The starting design is a 122-residue nanobody (VHH) modelled against elongation factor 1-beta from Methanococcales. All structures and binding outcomes described here are computed predictions, not measurements.

Target sequence: MATVIAKIKAMPTSPEINKETLKESLKELVEKFGAKCRGVIDEPLAFGLYSVFIMVEMEEQEGGMDPIEEAMNALDDVESAEVVELSLV

Starting nanobody: EVQLVESGGGVVQPGRSLRLSCAASGFTFSEYVMHWVRQAPGKGLEWIGNIFTDGFTFYNPSLKSLVTISRDDSTNTLYLQMNSLRAEDTAIYYCARNNFDRRTREASLDSWGKGTLVTVSS

Modelled complex:
Amino acid sequence: MATVIAKIKAMPTSPEINKETLKESLKELVEKFGAKCRGVIDEPLAFGLYSVFIMVEMEEQEGGMDPIEEAMNALDDVESAEVVELSLV
Amino acid sequence: EVQLVESGGGVVQPGRSLRLSCAASGFTFSEYVMHWVRQAPGKGLEWIGNIFTDGFTFYNPSLKSLVTISRDDSTNTLYLQMNSLRAEDTAIYYCARNNFDRRTREASLDSWGKGTLVTVSS
């Protein structure tokens, strides 16, 4: 089993959602899937919008990052979440 | 076409530090995750670590305290800093480009340099 590291980009539904609260929610979700959060940052966009990038480490398994990505998209405060980088180690 | 050229290897005394370079050309370096991998005599490939486009780095836990990976996107250069070198660090050191196919959601190391030899000799 290879280890997988993914960078997932999450967009909040509103710029008024607290970025630190969103980052913690994403970390907790990742950990519930048995993965390790290796880092979380936010980047400003325009008009008060921001994006969050979360670095996820997990053992390669069926479905890959799809279940985590789907769960993130289901969060009330998340407009979209998408794997934007993937690396096997 | 994609080219990766490692340099900075050579013979070094135990306890010293060494910085390796990897010059990249033929692709947009700033858009790729990059890796360092080494192969000691008589052993298989050992992953050292990688660096993502935004500067996040991940390391083989056994090497974490001994190495630092950095990148300079303005010069298309990847670096490996190695400290407190020991005889077991003797190896050919390779840089490699990460490929992520968004359609298949698969990652691979699709381009490799020819490597640079580091010999740690007392």

Numbering is sequential along each chain and follows no antibody scheme. The nanobody's CDR3 lies along the target strand from Glu82 to Val89 and reaches the helical residues Asp66 and Glu69. In CDR2, Phe52, Phe56 and Phe58 cover the target's sheet around Ile5, Ile41 and Met55. This design is the current lead at the outset, and each mutant is built on the lead of the moment.

The binder with F58Y+R105K+E106R is expected to bind less avidly than the current lead. Tyr58 still covers the target's Ile5, Arg38 and Met55, Lys105 keeps the salt bridges to Asp66 and Glu69, and position 106 remains peripheral. Binder Phe56 loses target Gly39, but no single edit can be blamed.

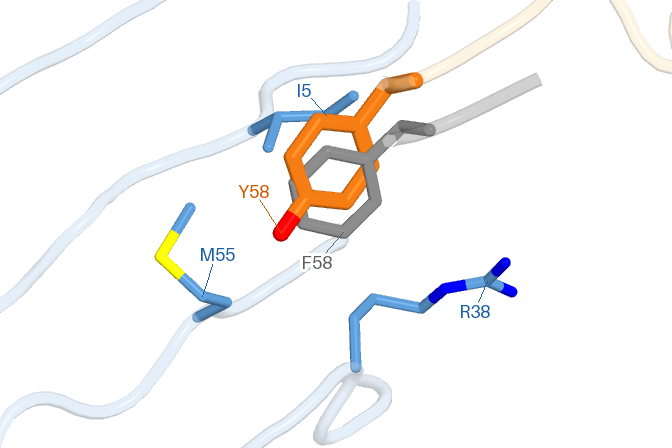
F58Y beside target Ile5, Arg38 and Met55, with the old side chain gray, the new one orange and target residues blue. These views use one predicted model apiece and draw its polar contacts as dashes; the text counts only contacts that most of the models share.

For the binder carrying E106V, predicted association is on par with the current lead, which is retained. Glu106 in CDR3 only grazes target Leu86 and valine makes no lasting contact, suggesting that this charge contributes little.

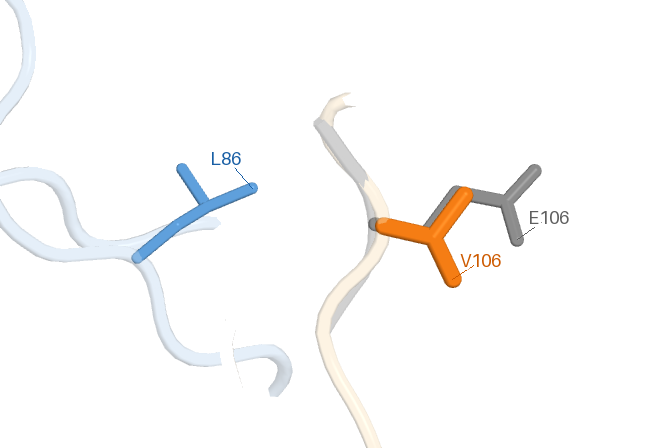
E106V near target Leu86.

When F56L is introduced, the modelled complex is weaker. The CDR2 phenylalanine spans target Gly39, Ile41 and Met55, whereas leucine reaches only Met55. A broad ring probably covers this stretch of sheet better.

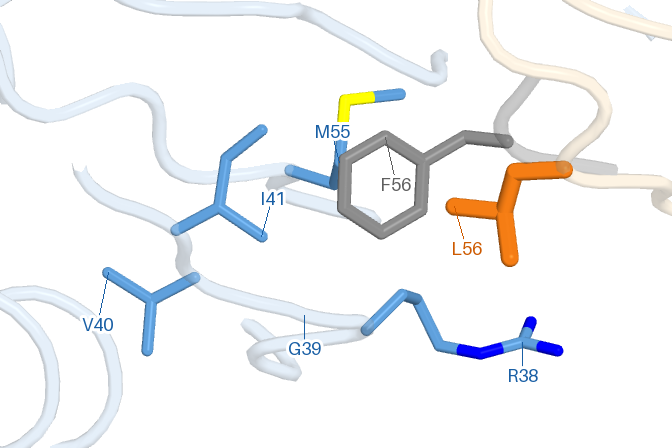
F56L with target Gly39, Ile41 and Met55.

Checked in silico, E31D+F58Y+N98D looks like a large downgrade. The mutant has no reliable placement, so its contacts cannot be read. Asn98 in CDR3 had hydrogen-bonded to the backbone of target Leu86, and aspartate cannot donate such a bond, although the other edits may also contribute.

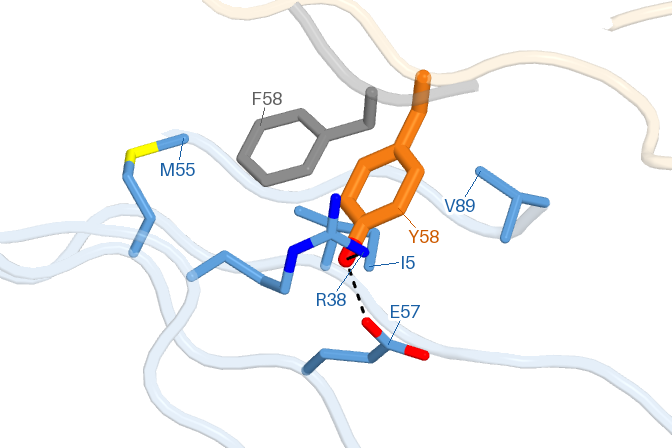
F58Y with target Ile5, Arg38, Met55, Glu57 and Val89.

By the model's reckoning, F52Q+D54S+N98R is a far weaker binder than the current lead. No dependable pose emerges. The edits remove the Phe52 ring from the target's sheet, the Asp54 salt bridge to target Lys7 and the Asn98 amide, and their effects cannot be separated.

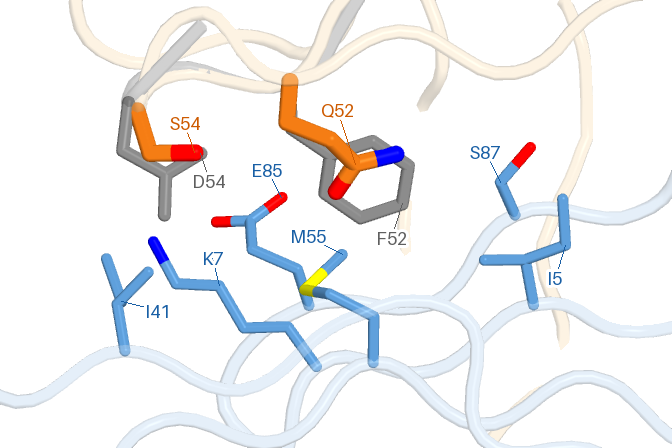
F52Q+D54S laid onto the earlier design's pose, near target Ile5, Lys7, Met55 and Glu85.

The predicted affinity of D101T+E106R+S108T is diminished versus the current lead. None of these CDR3 positions engages the target appreciably before or after. Binder Arg102 loses its packing against target Val84, so the cost may arise indirectly, through loop shape.

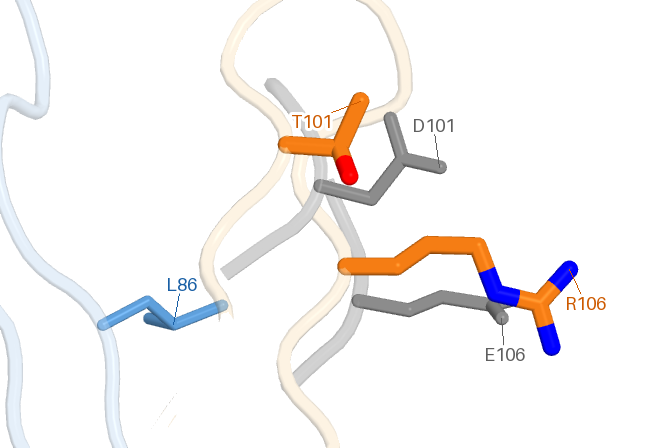
D101T+E106R with target Leu86.

The binder with R105Y is expected to bind more avidly, and it becomes the current lead. Arg105 in CDR3 had formed salt bridges with target Asp66 and Glu69, while tyrosine merely brushes these residues, Met65 and Leu86. Binder Arg102 also loses its salt bridge to target Glu82. The contacts do not explain the gain.

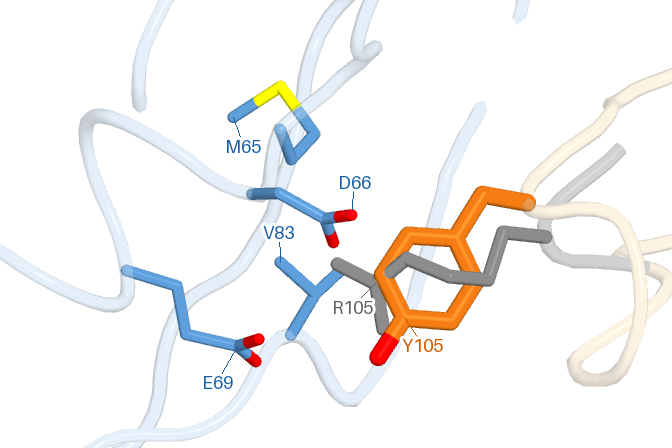
R105Y beside target Met65, Asp66, Glu69 and Val83.

For the binder carrying F100N, computed association is strongly disfavored relative to the current lead. Phe100 in CDR3 lies across the target strand from Val83 to Leu86, and with asparagine the nanobody cannot be placed reliably. A small polar amide presumably cannot replace that nonpolar surface.

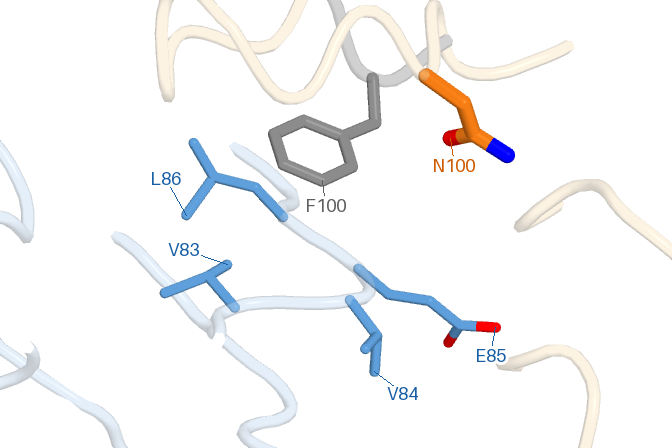
F100N along target Val83 to Leu86.

When V33S+N98D+Y105R is introduced, the predicted complex is much weaker. Its geometry is uncertain. The mutant undoes the favorable Tyr105, replaces the CDR1 valine resting against target Glu85 and again puts a carboxylate at position 98, any of which could contribute.

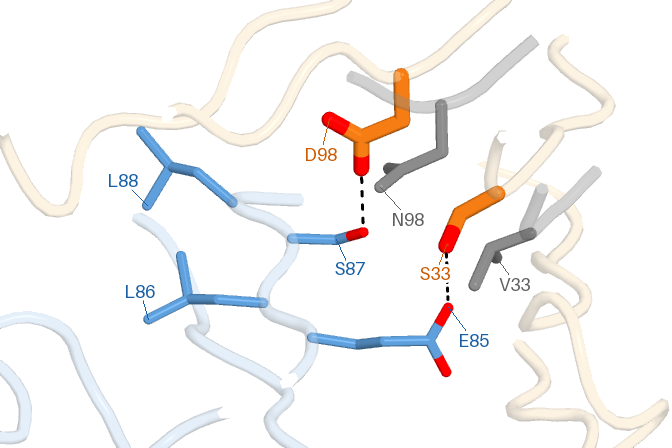
V33S+N98D with target Glu85 to Leu88.

In silico, F100W looks like an upgrade, and it joins R105Y in the current lead. Tryptophan covers the same target residues, Val83 to Leu86, plausibly more fully with its larger ring. Binder Tyr105 gains contact with target Gly64 and a hydrogen bond to Asp66, and binder Ala107 reaches Leu88, although Arg102 gives up its bond to the target's Val84 backbone.

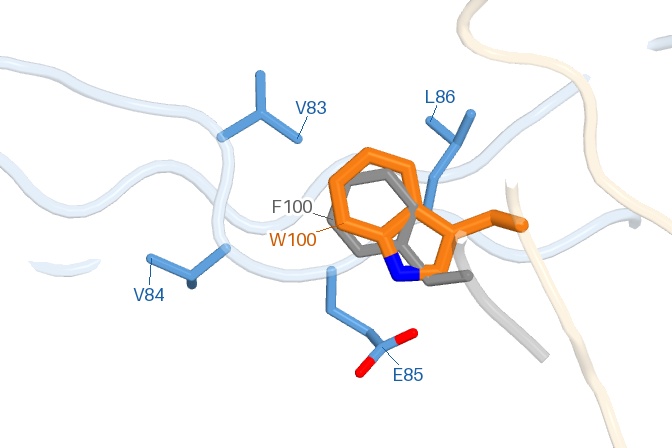
F100W along target Val83 to Leu86.

The model rates W100Y a far weaker binder than the current lead. Tyrosine meets the same strand residues, but binder Tyr105 loses target Gly64 and Val83, and binder Ala107 loses Leu88. The smaller ring or its hydroxyl may unsettle CDR3, though the size of the drop is only partly explained.

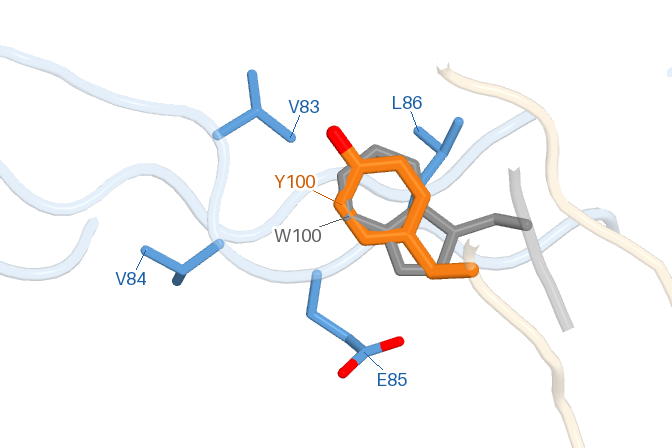
W100Y along target Val83 to Leu86.

With F58E, predicted affinity is diminished versus the current lead. Glutamate keeps target Ile5 and forms a salt bridge with Arg38, but leaves Met55 and approaches the like-charged Glu57. Binder Phe56 also loses target Ile41. Repulsion and lost packing probably outweigh the new ion pair.

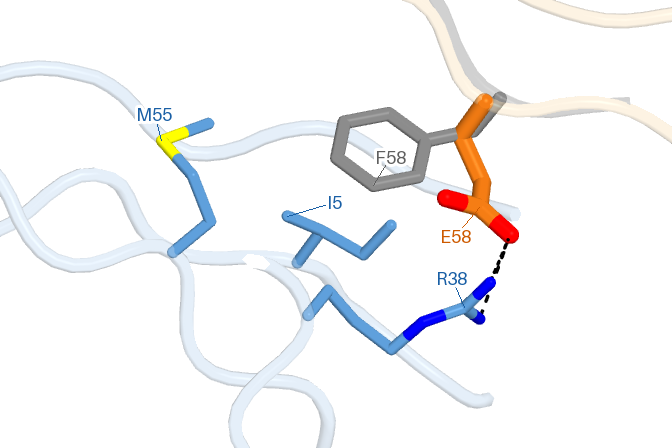
F58E beside target Ile5, Arg38 and Met55.

The binder with N98L is expected to bind less avidly than the current lead. Leucine still touches target Ser87 but cannot make the lead's hydrogen bonds to that residue and the Leu86 backbone. Binder Ala107 also loses contact with both. Similar size is apparently no substitute for the amide.

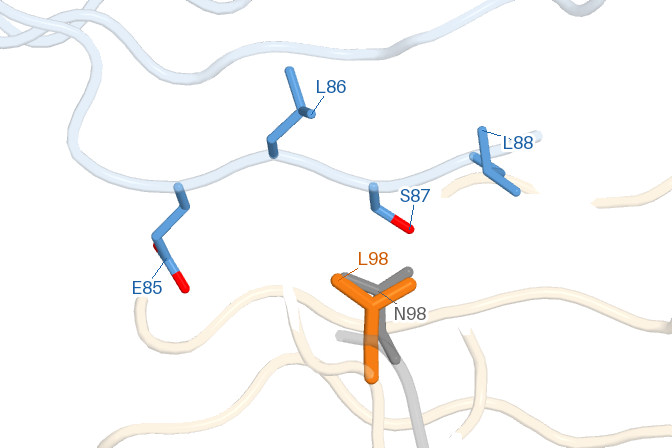
N98L with target Glu85 to Leu88.

For the binder carrying F52M, modelled association is on par with the current lead, so Phe52 stays. Methionine retains target Met55, Glu85 and Ser87 while releasing Ile5 and Lys7. Gains elsewhere, including a hydrogen bond from the binder's Thr53 backbone to target Glu85, may compensate.

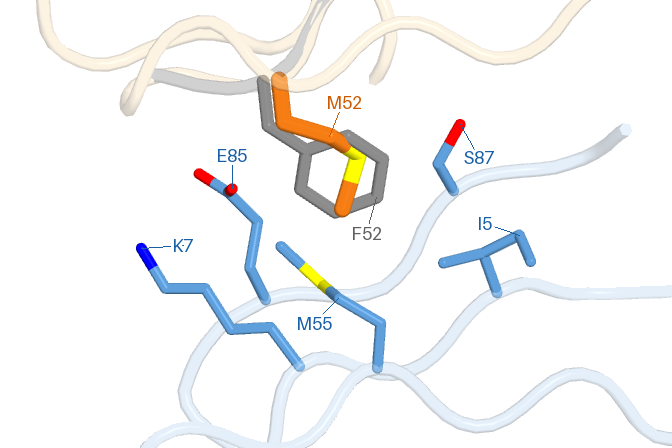
F52M among target Ile5, Lys7, Met55, Glu85 and Ser87.

When N98D+W100F+E106R is introduced, the computed complex is much weaker. It adopts no well-defined arrangement. Phe100 and Arg106 have both appeared in defined complexes, whereas every mutant with Asp98 has lacked one, which implicates N98D without isolating it.

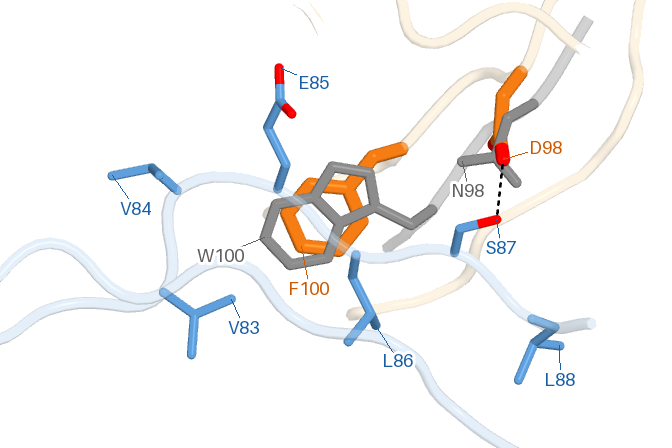
N98D+W100F along target Val83 to Leu88.

Checked in silico, Y105F looks neutral, and the current lead keeps tyrosine. Phenylalanine preserves contact with target Gly64, Met65 and Val83 but lacks the hydrogen bonds to Asp66 and Glu69. The ring therefore seems to matter more than the hydroxyl.

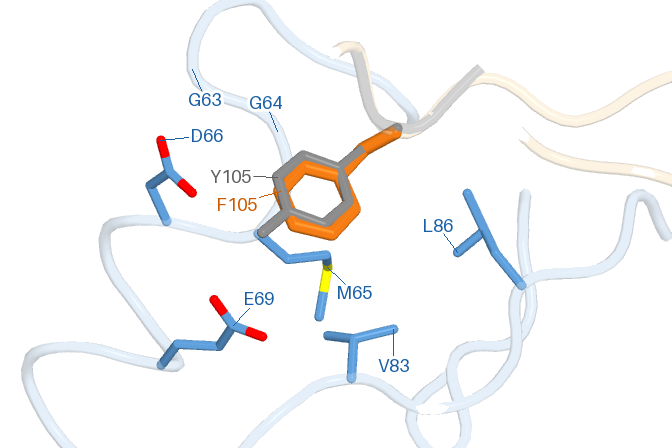
Y105F beside target Gly64, Met65, Asp66, Glu69 and Val83.

By the model's reckoning, W100L binds far more weakly than the current lead. Without the indole over target Val83 to Leu86, no trustworthy pose remains. Since leucine is also nonpolar, the site appears to need a broad, flat surface as well as hydrophobicity.

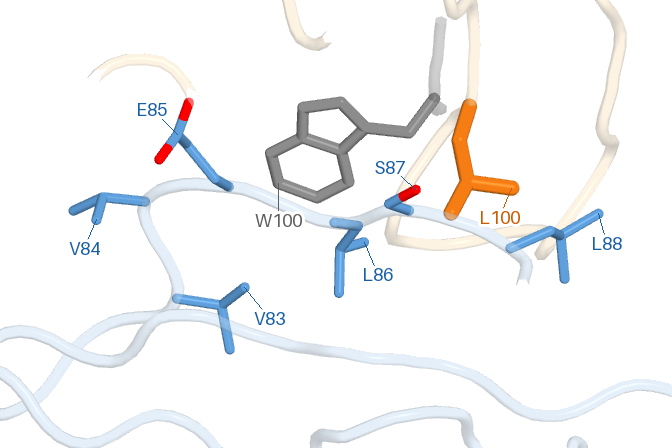
W100L along target Val83 to Leu88.

The predicted affinity of V33I+D54G+F58Y is improved, and this mutant becomes the current lead. In CDR1, Ile33 rests against target Glu85 and Leu86, where valine had only skimmed Glu85 and Ser87. Gly54 forfeits the salt bridge to target Lys7, but neighboring binder Thr53 now hydrogen-bonds to that lysine, perhaps helped by glycine's flexibility. Tyr58 keeps the phenylalanine's contacts. Hydrogen bonds from binder His35 and Asn98 to target Ser87, and from Tyr105 to target Glu69, are lost. The gain cannot be assigned to any one edit.

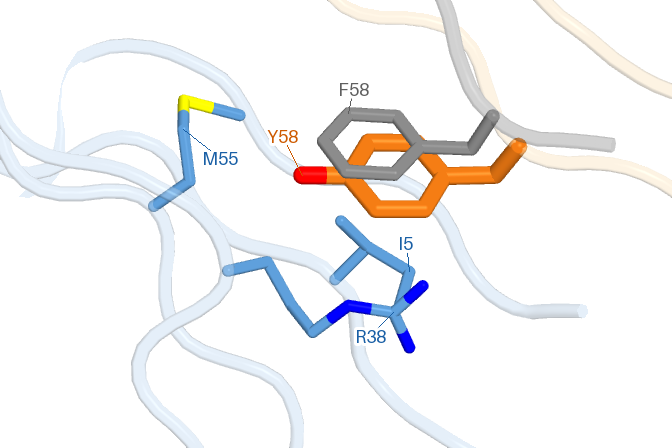
F58Y beside target Ile5, Arg38 and Met55.

The best design overall carries V33I+D54G+F58Y+F100W+R105Y. It is predicted to bind far better than the starting nanobody, with a confidently modelled interface.

Final nanobody: EVQLVESGGGVVQPGRSLRLSCAASGFTFSEYIMHWVRQAPGKGLEWIGNIFTGGFTYYNPSLKSLVTISRDDSTNTLYLQMNSLRAEDTAIYYCARNNWDRRTYEASLDSWGKGTLVTVSS

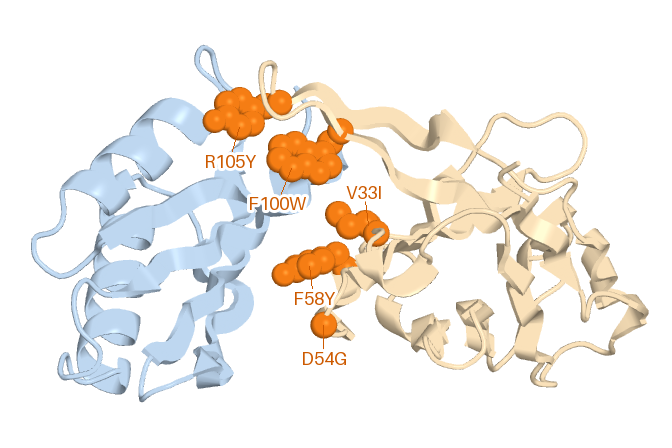
The final complex, with the target pale blue, the binder pale orange and side chains that differ from the start as orange spheres.

Against this target, the predictions favor broad side-chain packing supported by neutral hydrogen-bonding groups. Along the target's Val83 to Leu88 strand, they favor tryptophan at binder position 100, where phenylalanine serves less well, and asparagine at 98 to bond with the backbone. Position 105 suits tyrosine or phenylalanine beside target Gly64 and Met65, despite the acidic residues nearby. Over the sheet around target Met55, they favor binder Phe56, phenylalanine or tyrosine at 58, and phenylalanine or methionine at 52. Ile33, Gly54 and Tyr58 are supported as an improvement only in combination. The predictions argue against asparagine, leucine or tyrosine at 100, leucine at 56 or 98, glutamate at 58 and, on the evidence of combined edits alone, a charged residue at 98.